# Tuning a nanobody against a Haladaptatus PIN domain

An aspartate on one of the target's helices gives this site a negative charge, which an arginine of the starting nanobody meets in a salt bridge. The target is a PIN domain-containing protein from Haladaptatus. Elsewhere in the site, the nanobody's CDR3 loop pairs backbone to backbone with a target strand and rests against a neighboring helix.

Target sequence: MPSYFFDTSALVKRYYDEQGTDVVDTIVEPAENNILITSLAVIETVSAFRRKQNRDSISRKEVDSLLAAFFDEALADFQIVPLDEQLFDYAFGLILEDNLRTFDSLQLSAARALATK

Starting nanobody: QVQLQESGGGLVQPGGSLRLSCAASGLSISGEFMSWYRQAPGKERELVATTIGDGGRTQYADSVKGRFTISRDNAKNTVSLQMNSLKPEDTAVYYCNLGVFPGGILAIYWGQGTQVTVSS

The predicted pose of the binder on its target:
């Protein structure tokens, strides 16, 4: 069964309709797909919705609603991968040697950590 | 629809060699992250080798360095693992793994696995 790690920008599209939401929904909605995020992505999602409020794109009431939808789905359906020393070691190598962006390196490192359990 | 199919496993004597192959369909492997993992009975799955992007960077588990070589053939859409100087400790099911980053999402695909048995 396929697994999908979301970074924060992709994850936000699930809850806040924008370009790419339809693609994200086609990945999240099938029950057979395993949806994974890092524990960092949880905190960053809160920050991302708050930034939308700061830019007057949404109200505080809307932020609260989006967060409720996110936490309801994440706690029920997503696997949240904690950050640990092994994950950081892998991520540092990917950034320094392969020039990956921070979240790509964390996602790939998290995938490797789960694959070795 | 993405599928990975491993082949090349089998029974071999210690000191022997095998070449595993992983054929991908439904997606080009060019520029993507391909890895081999293995899982011995009663043990956790471990990363064996990985090839990262187009630059030819490779990483190996310490236990296989100098004996195993990962390579890719983008024209045939395959990744291979050349396994030399095999030891009984290399006995495991070997899995091909593909990581793809479409639009901020890491999609991960697994093959079904191929058995490698190193025994006298």
């Amino acid at each position: 069964m396929p697994s999908y790690f979301f970074d924060t920008s992709a994850l936000v599209k699930r809850y806040y309709d924008e370009q790419g939401t339809d693609v994200v929904d086609t990945i999240v909605e099938p029950a057979e797909n395993n949806i994974l995020i890092t524990s960092l992505a949880v905190i960053e999602t809160v920050s991302a919705f708050r930034r939308k409020q700061n830019r007057d794109s949404i109200s505080r009431k809307e932020v609260d609603s989006l967060l409720a939808a996110f936490f309801d789905e994440a706690l029920a359906d997503f696997q949240i991968v904690p950050l640990d020393e092994q994950l950081f070691d892998y991520a540092f190598g990917l950034i320094l040697e392969d020039n990956l962006r921070t979240f790509d390196s964390l996602q790939l490192s998290a995938a490797r950590a789960l694959a070795t359990k | 629809q993405v599928q990975l199919q491993e082949s090349g496993g089998g029974l071999v004597q210690p000191g022997g060699s095998l070449r595993l192959s992983c054929a991908a369909s439904g997606l080009s492997i060019s520029g993507e992250f391909m890895s081999w993992y293995r899982q011995a009975p009663g043990k956790e799955r471990e990363l064996v080798a990985t090839t990262i992007g187009d630059g030819g960077r490779t990483q190996y588990a310490d236990s296989v360095k100098g004996r195993f070589t990962i390579s890719r053939d983008n024209a045939k859409n395959t990744v291979s693992l050349q396994m030399n100087s095999l030891k009984p400790e290399d006995t495991a099911v070997y899995y091909c793994n593909l990581g793809v980053f479409p639009g901020g999402i890491l999609a991960i695909y697994w093959g079904q696995g191929t058995q490698v048995t190193v025994s006298s």

All structures here are models, and the effects on binding are computed estimates that no experiment has checked. Residues are numbered sequentially along each chain, with no antibody scheme. Each round makes swaps in the working design, the best nanobody so far, and is compared with it.

## Round 1: L106I

Does isoleucine suit CDR3 position 106 better than leucine?

Result: L106I ranks lower. The leucine packs against target F5, Q107 and L108 while its backbone hydrogen-bonds to that of F5. The isoleucine variant cannot be placed reliably. Branching closer to the backbone may fit this spot poorly.

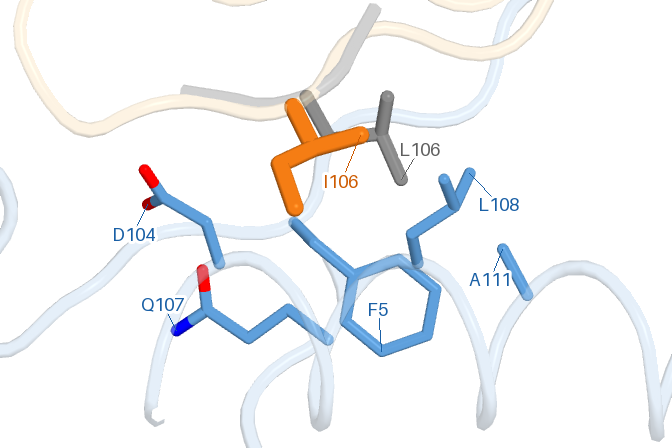
L106I is shown near target F5, Q107 and L108, with the old side chain gray, the new one orange and target residues blue. In every panel, a dashed line is a polar contact in that particular model; the text follows the consensus of the predictions, so the two can differ.

## Round 2: F101W

What does a larger aromatic ring do at CDR3 position 101?

Result: F101W is expected to hurt. Phenylalanine rests against target D104 and Q107, whereas the tryptophan's position is uncertain, perhaps because the double ring lacks room.

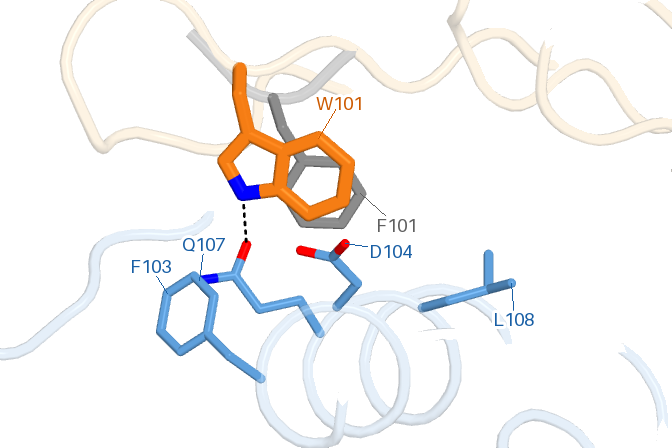
F101W appears beside target D104, Q107 and L108.

## Round 3: G99E

How does the design fare when a CDR3 glycine becomes glutamate?

Result: G99E ranks far higher and enters the working design. Glycine makes no consistent target contact, but glutamate lies against target L108 and R112 and forms a salt bridge with the arginine. That charge pairing probably outweighs the losses elsewhere: binder Y37 leaves target T116, and target Q107 loses its packing with binder F101 and its hydrogen bond to the backbone of binder G104.

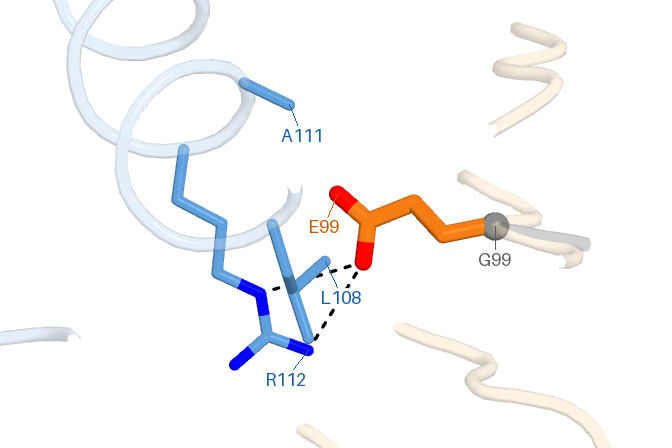
G99E is drawn with target L108, A111 and R112.

## Round 4: I52T/I105W

What follows from threonine at CDR2 position 52 together with tryptophan at CDR3 position 105?

Result: The calculation favors I52T/I105W, and both swaps are kept. Threonine only grazes target D98, where isoleucine packs, although binder F33 now reaches that aspartate. Position 105 keeps target F6 and trades Y4 and A10 for V23 and I27. A broad ring plausibly suits this hydrophobic patch, but neither swap can be credited alone.

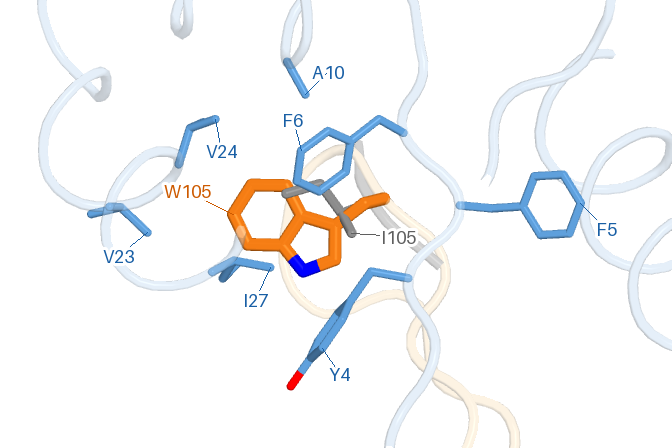
I105W is shown among target F6, V23 and I27.

## Round 5: S35A/F101V

Are smaller side chains preferred at CDR1 position 35 and CDR3 position 101?

Result: S35A/F101V ranks far lower. In the working design, serine brushes target R112 and phenylalanine leans on target D104. The variant has no dependable placement, so its contacts cannot show which swap is responsible.

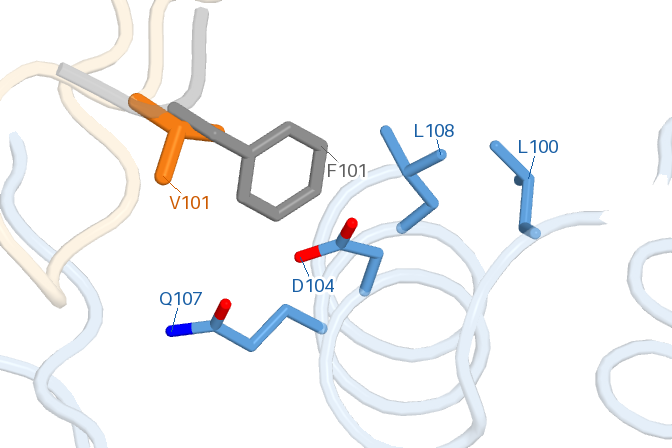
F101V appears with target L100, D104 and L108.

## Round 6: F101K/L106D

What happens when two hydrophobic CDR3 residues become charged?

Result: F101K/L106D is strongly disfavored by the calculation. Lysine replaces the ring beside target D104, aspartate replaces the leucine against target F5, Q107 and L108, and neither is positioned with confidence. Burying an acid among nonpolar residues could be costly, though the two effects are not separated.

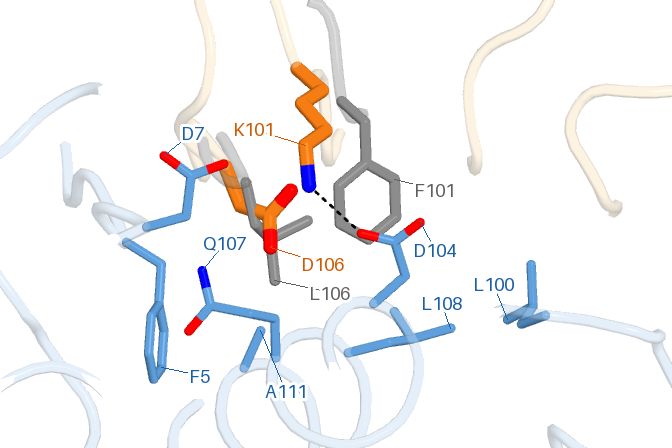
L106D and F101K are drawn near target F5, D104, Q107 and L108.

## Round 7: R57I

How does isoleucine compare with arginine at CDR2 position 57?

Result: R57I is expected to hurt a great deal. Both side chains pack against target E97, but the salt bridge to target D98 disappears. This acidic stretch appears to call for a positive partner.

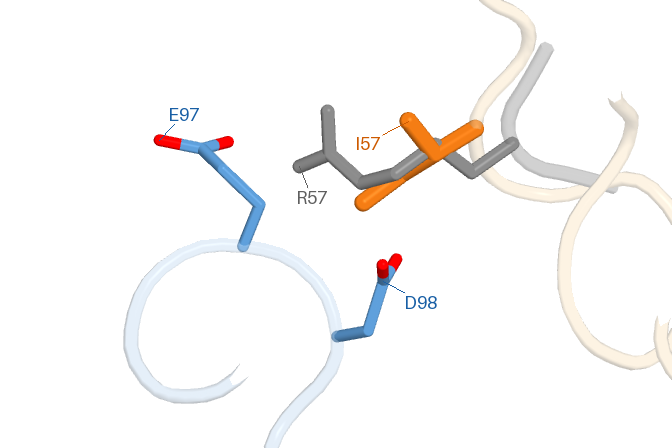
R57I is shown beside target E97 and D98.

## Round 8: G104T/Y109N

What is the effect of small polar residues at CDR3 positions 104 and 109?

Result: G104T/Y109N ranks lower. Glycine skims target D7 and A10, and threonine makes similarly faint contact with D7, S9 and Q107. Asparagine hardly reaches target P2, on which tyrosine rests, while binder W105 adds target V24. Reduced packing at P2 or the loss of glycine's flexibility could explain the drop.

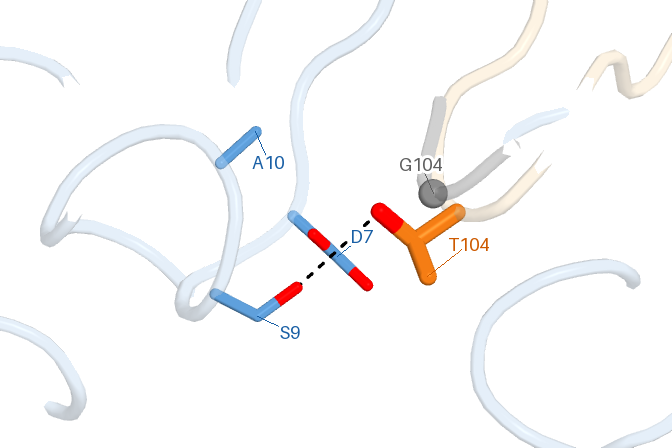
G104T appears near target D7, S9 and A10.

## Round 9: F101L/W105P

How do leucine and proline fare in place of two CDR3 aromatics?

Result: The calculation heavily disfavors F101L/W105P. Binder F101 contacts target D104 and binder W105 covers target F6, V23 and I27, but the model cannot settle where their replacements sit. Proline offers less surface and might distort the adjoining strand pairing, although the leucine may also contribute.

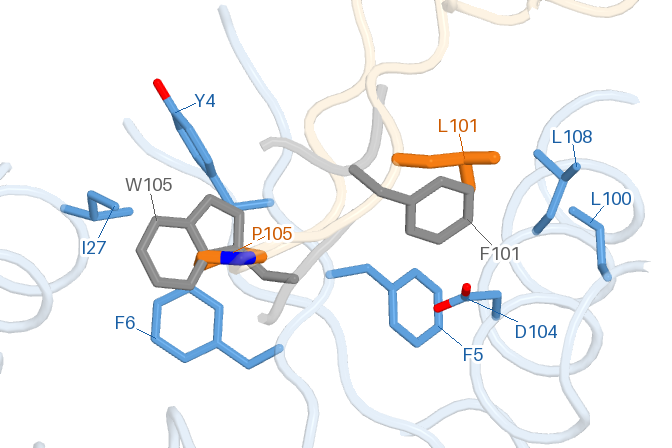
W105P and F101L are shown with target F6, I27 and D104.

## Round 10: F101R/Y109R

What does arginine do at both 101 and 109 in CDR3?

Result: F101R/Y109R ranks far lower. The original rings lie against target D104 and P2, respectively. An arginine could in principle pair with D104, but no trustworthy arrangement emerges, leaving the cause unresolved.

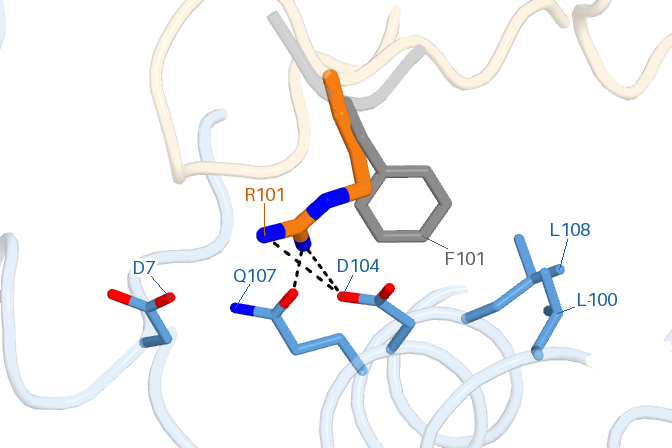
F101R is drawn near target D7, L100 and D104.

## Round 11: F33H

Does a more polar ring suit CDR1 position 33?

Result: F33H is disfavored by the calculation. Histidine retains phenylalanine's contacts with target L100 and L108 but loses target D98. The larger, nonpolar ring probably fills this leucine-lined space better.

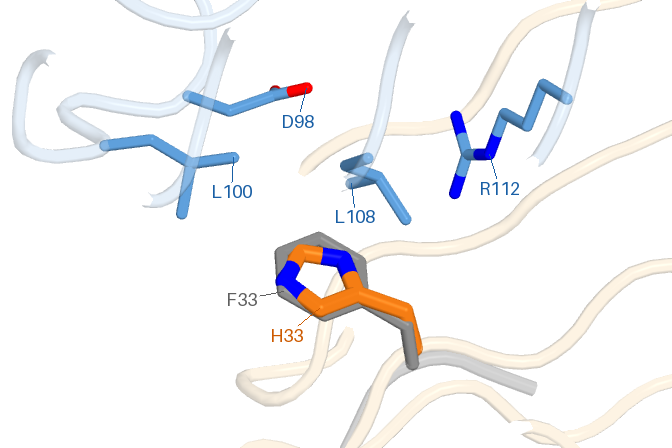
F33H appears with target D98, L100 and L108.

## Round 12: E99Y

How does tyrosine compare with glutamate at CDR3 position 99?

Result: E99Y ranks lower. Tyrosine keeps the packing against target L108 and R112 and adds A111, but gives up the salt bridge to R112. Complementary charge seems to be worth more here than extra surface.

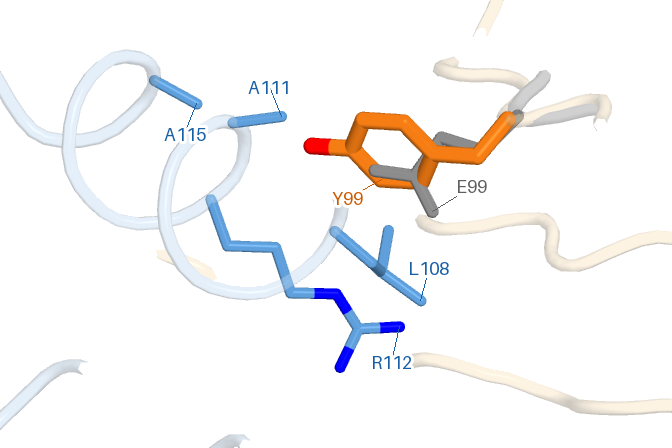
E99Y is shown beside target L108, A111 and R112.

## Round 13: L106Q

What does a neutral, polar side chain do at CDR3 position 106?

Result: L106Q is expected to hurt badly. Leucine sits against target F5, Q107 and L108, while glutamine has no reliable modeled position. An amide is probably a poor match for these largely nonpolar surroundings, consistent with the milder penalty for isoleucine.

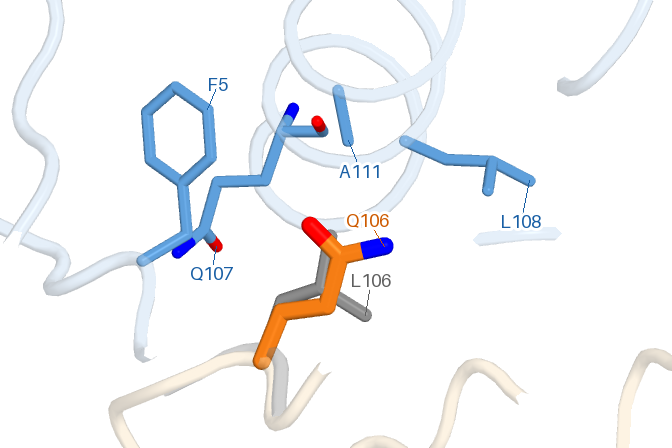
L106Q is drawn among target F5, Q107 and L108.

## Round 14: T52H

What changes when threonine at CDR2 position 52 becomes histidine?

Result: T52H is expected to help and joins the working design. Threonine scarcely meets target D98, whereas histidine both packs against it and hydrogen-bonds to it. The longer side chain likely brings a donor within reach of the carboxylate.

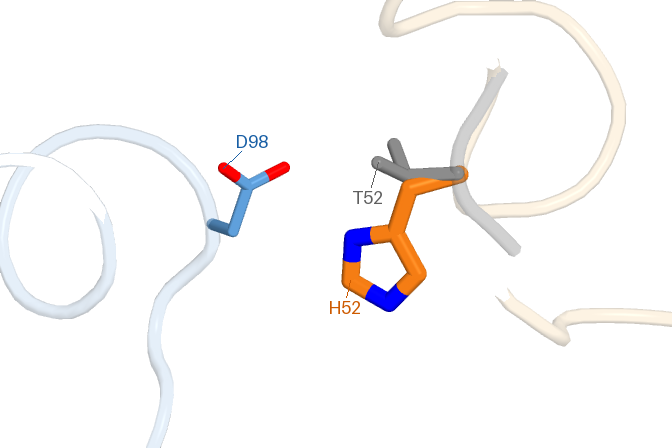
T52H appears next to target D98.

## Round 15: A107W

How does a bulky ring fare at CDR3 position 107?

Result: A107W ranks lower. Tryptophan keeps alanine's contact with target Y4 and adds I27. Meanwhile, binder W105 exchanges target V23 for V24 and gains a hydrogen bond to target D7. These contacts do not readily explain the decline, though the two tryptophans may crowd each other.

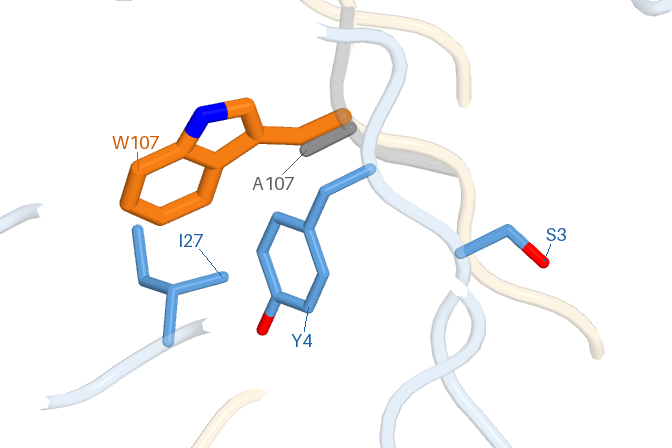
A107W is shown with target S3, Y4 and I27.

## Round 16: E99Y

With binder H52 in place, how does tyrosine fare at CDR3 position 99?

Result: The calculation again disfavors E99Y. Tyrosine contacts target L108, A111 and R112, binder F33 gains target L94, and binder R45 gains packing against target A115. The additions apparently fail to repay the lost salt bridge with R112.

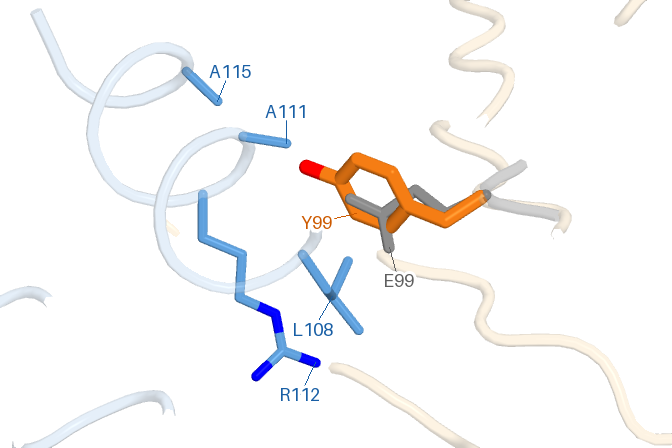
E99Y is drawn with target L108, A111, R112 and A115.

## Round 17: F33L

Does leucine suit CDR1 position 33 better than phenylalanine?

Result: F33L ranks far lower. The ring spans target D98, L100 and L108, while leucine merely brushes L108. Binder H52 also loses its hydrogen bond to D98 and binder R57 its packing against target E97, although binder R45 gains packing against target A115. The ring may therefore help seat CDR2 as well.

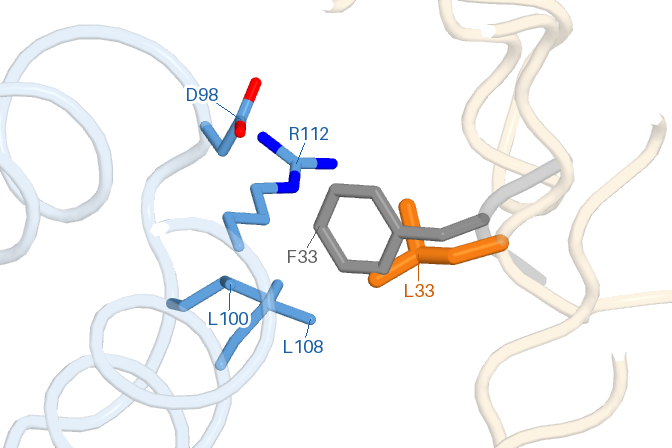
F33L appears near target D98, L100 and L108.

## The final design

The best design overall is the one from round 14, carrying G99E/I52H/I105W relative to the start. It ranks far higher than the starting nanobody, and its interface is predicted with confidence.

Final nanobody: QVQLQESGGGLVQPGGSLRLSCAASGLSISGEFMSWYRQAPGKERELVATTHGDGGRTQYADSVKGRFTISRDNAKNTVSLQMNSLKPEDTAVYYCNLEVFPGGWLAIYWGQGTQVTVSS

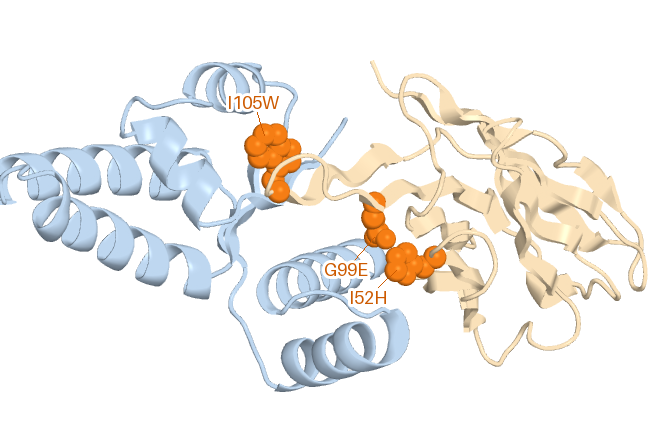
The whole final complex shows the target in pale blue and the binder in pale orange, with side chains that differ from the start as orange spheres.

## What this target wants from a binder

The predictions favor complementary partners for the target's charged helix residues. Target R112 pairs with binder E99 and also hydrogen-bonds to binder T50. Target D98 takes a salt bridge from binder R57 and a hydrogen bond from binder H52.

Around these, the models favor hydrophobic side chains of particular shapes. Binder F33 covers target L100 and L108, binder F101 lies on target L100 and D104, and binder L106 fits against target F5 and L108. The backbones of binder L106 and I108 pair with the target strand at F5 and S3. Binder W105 covers target F6, V23 and I27, though its support comes only from paired swaps.

The calculations argue against giving up either salt bridge for packing alone, placing a polar or beta-branched residue at binder position 106, or replacing F33 with something smaller. Tryptophan at binder position 101 or 107 is also disfavored, so added bulk is no guarantee of better predicted binding.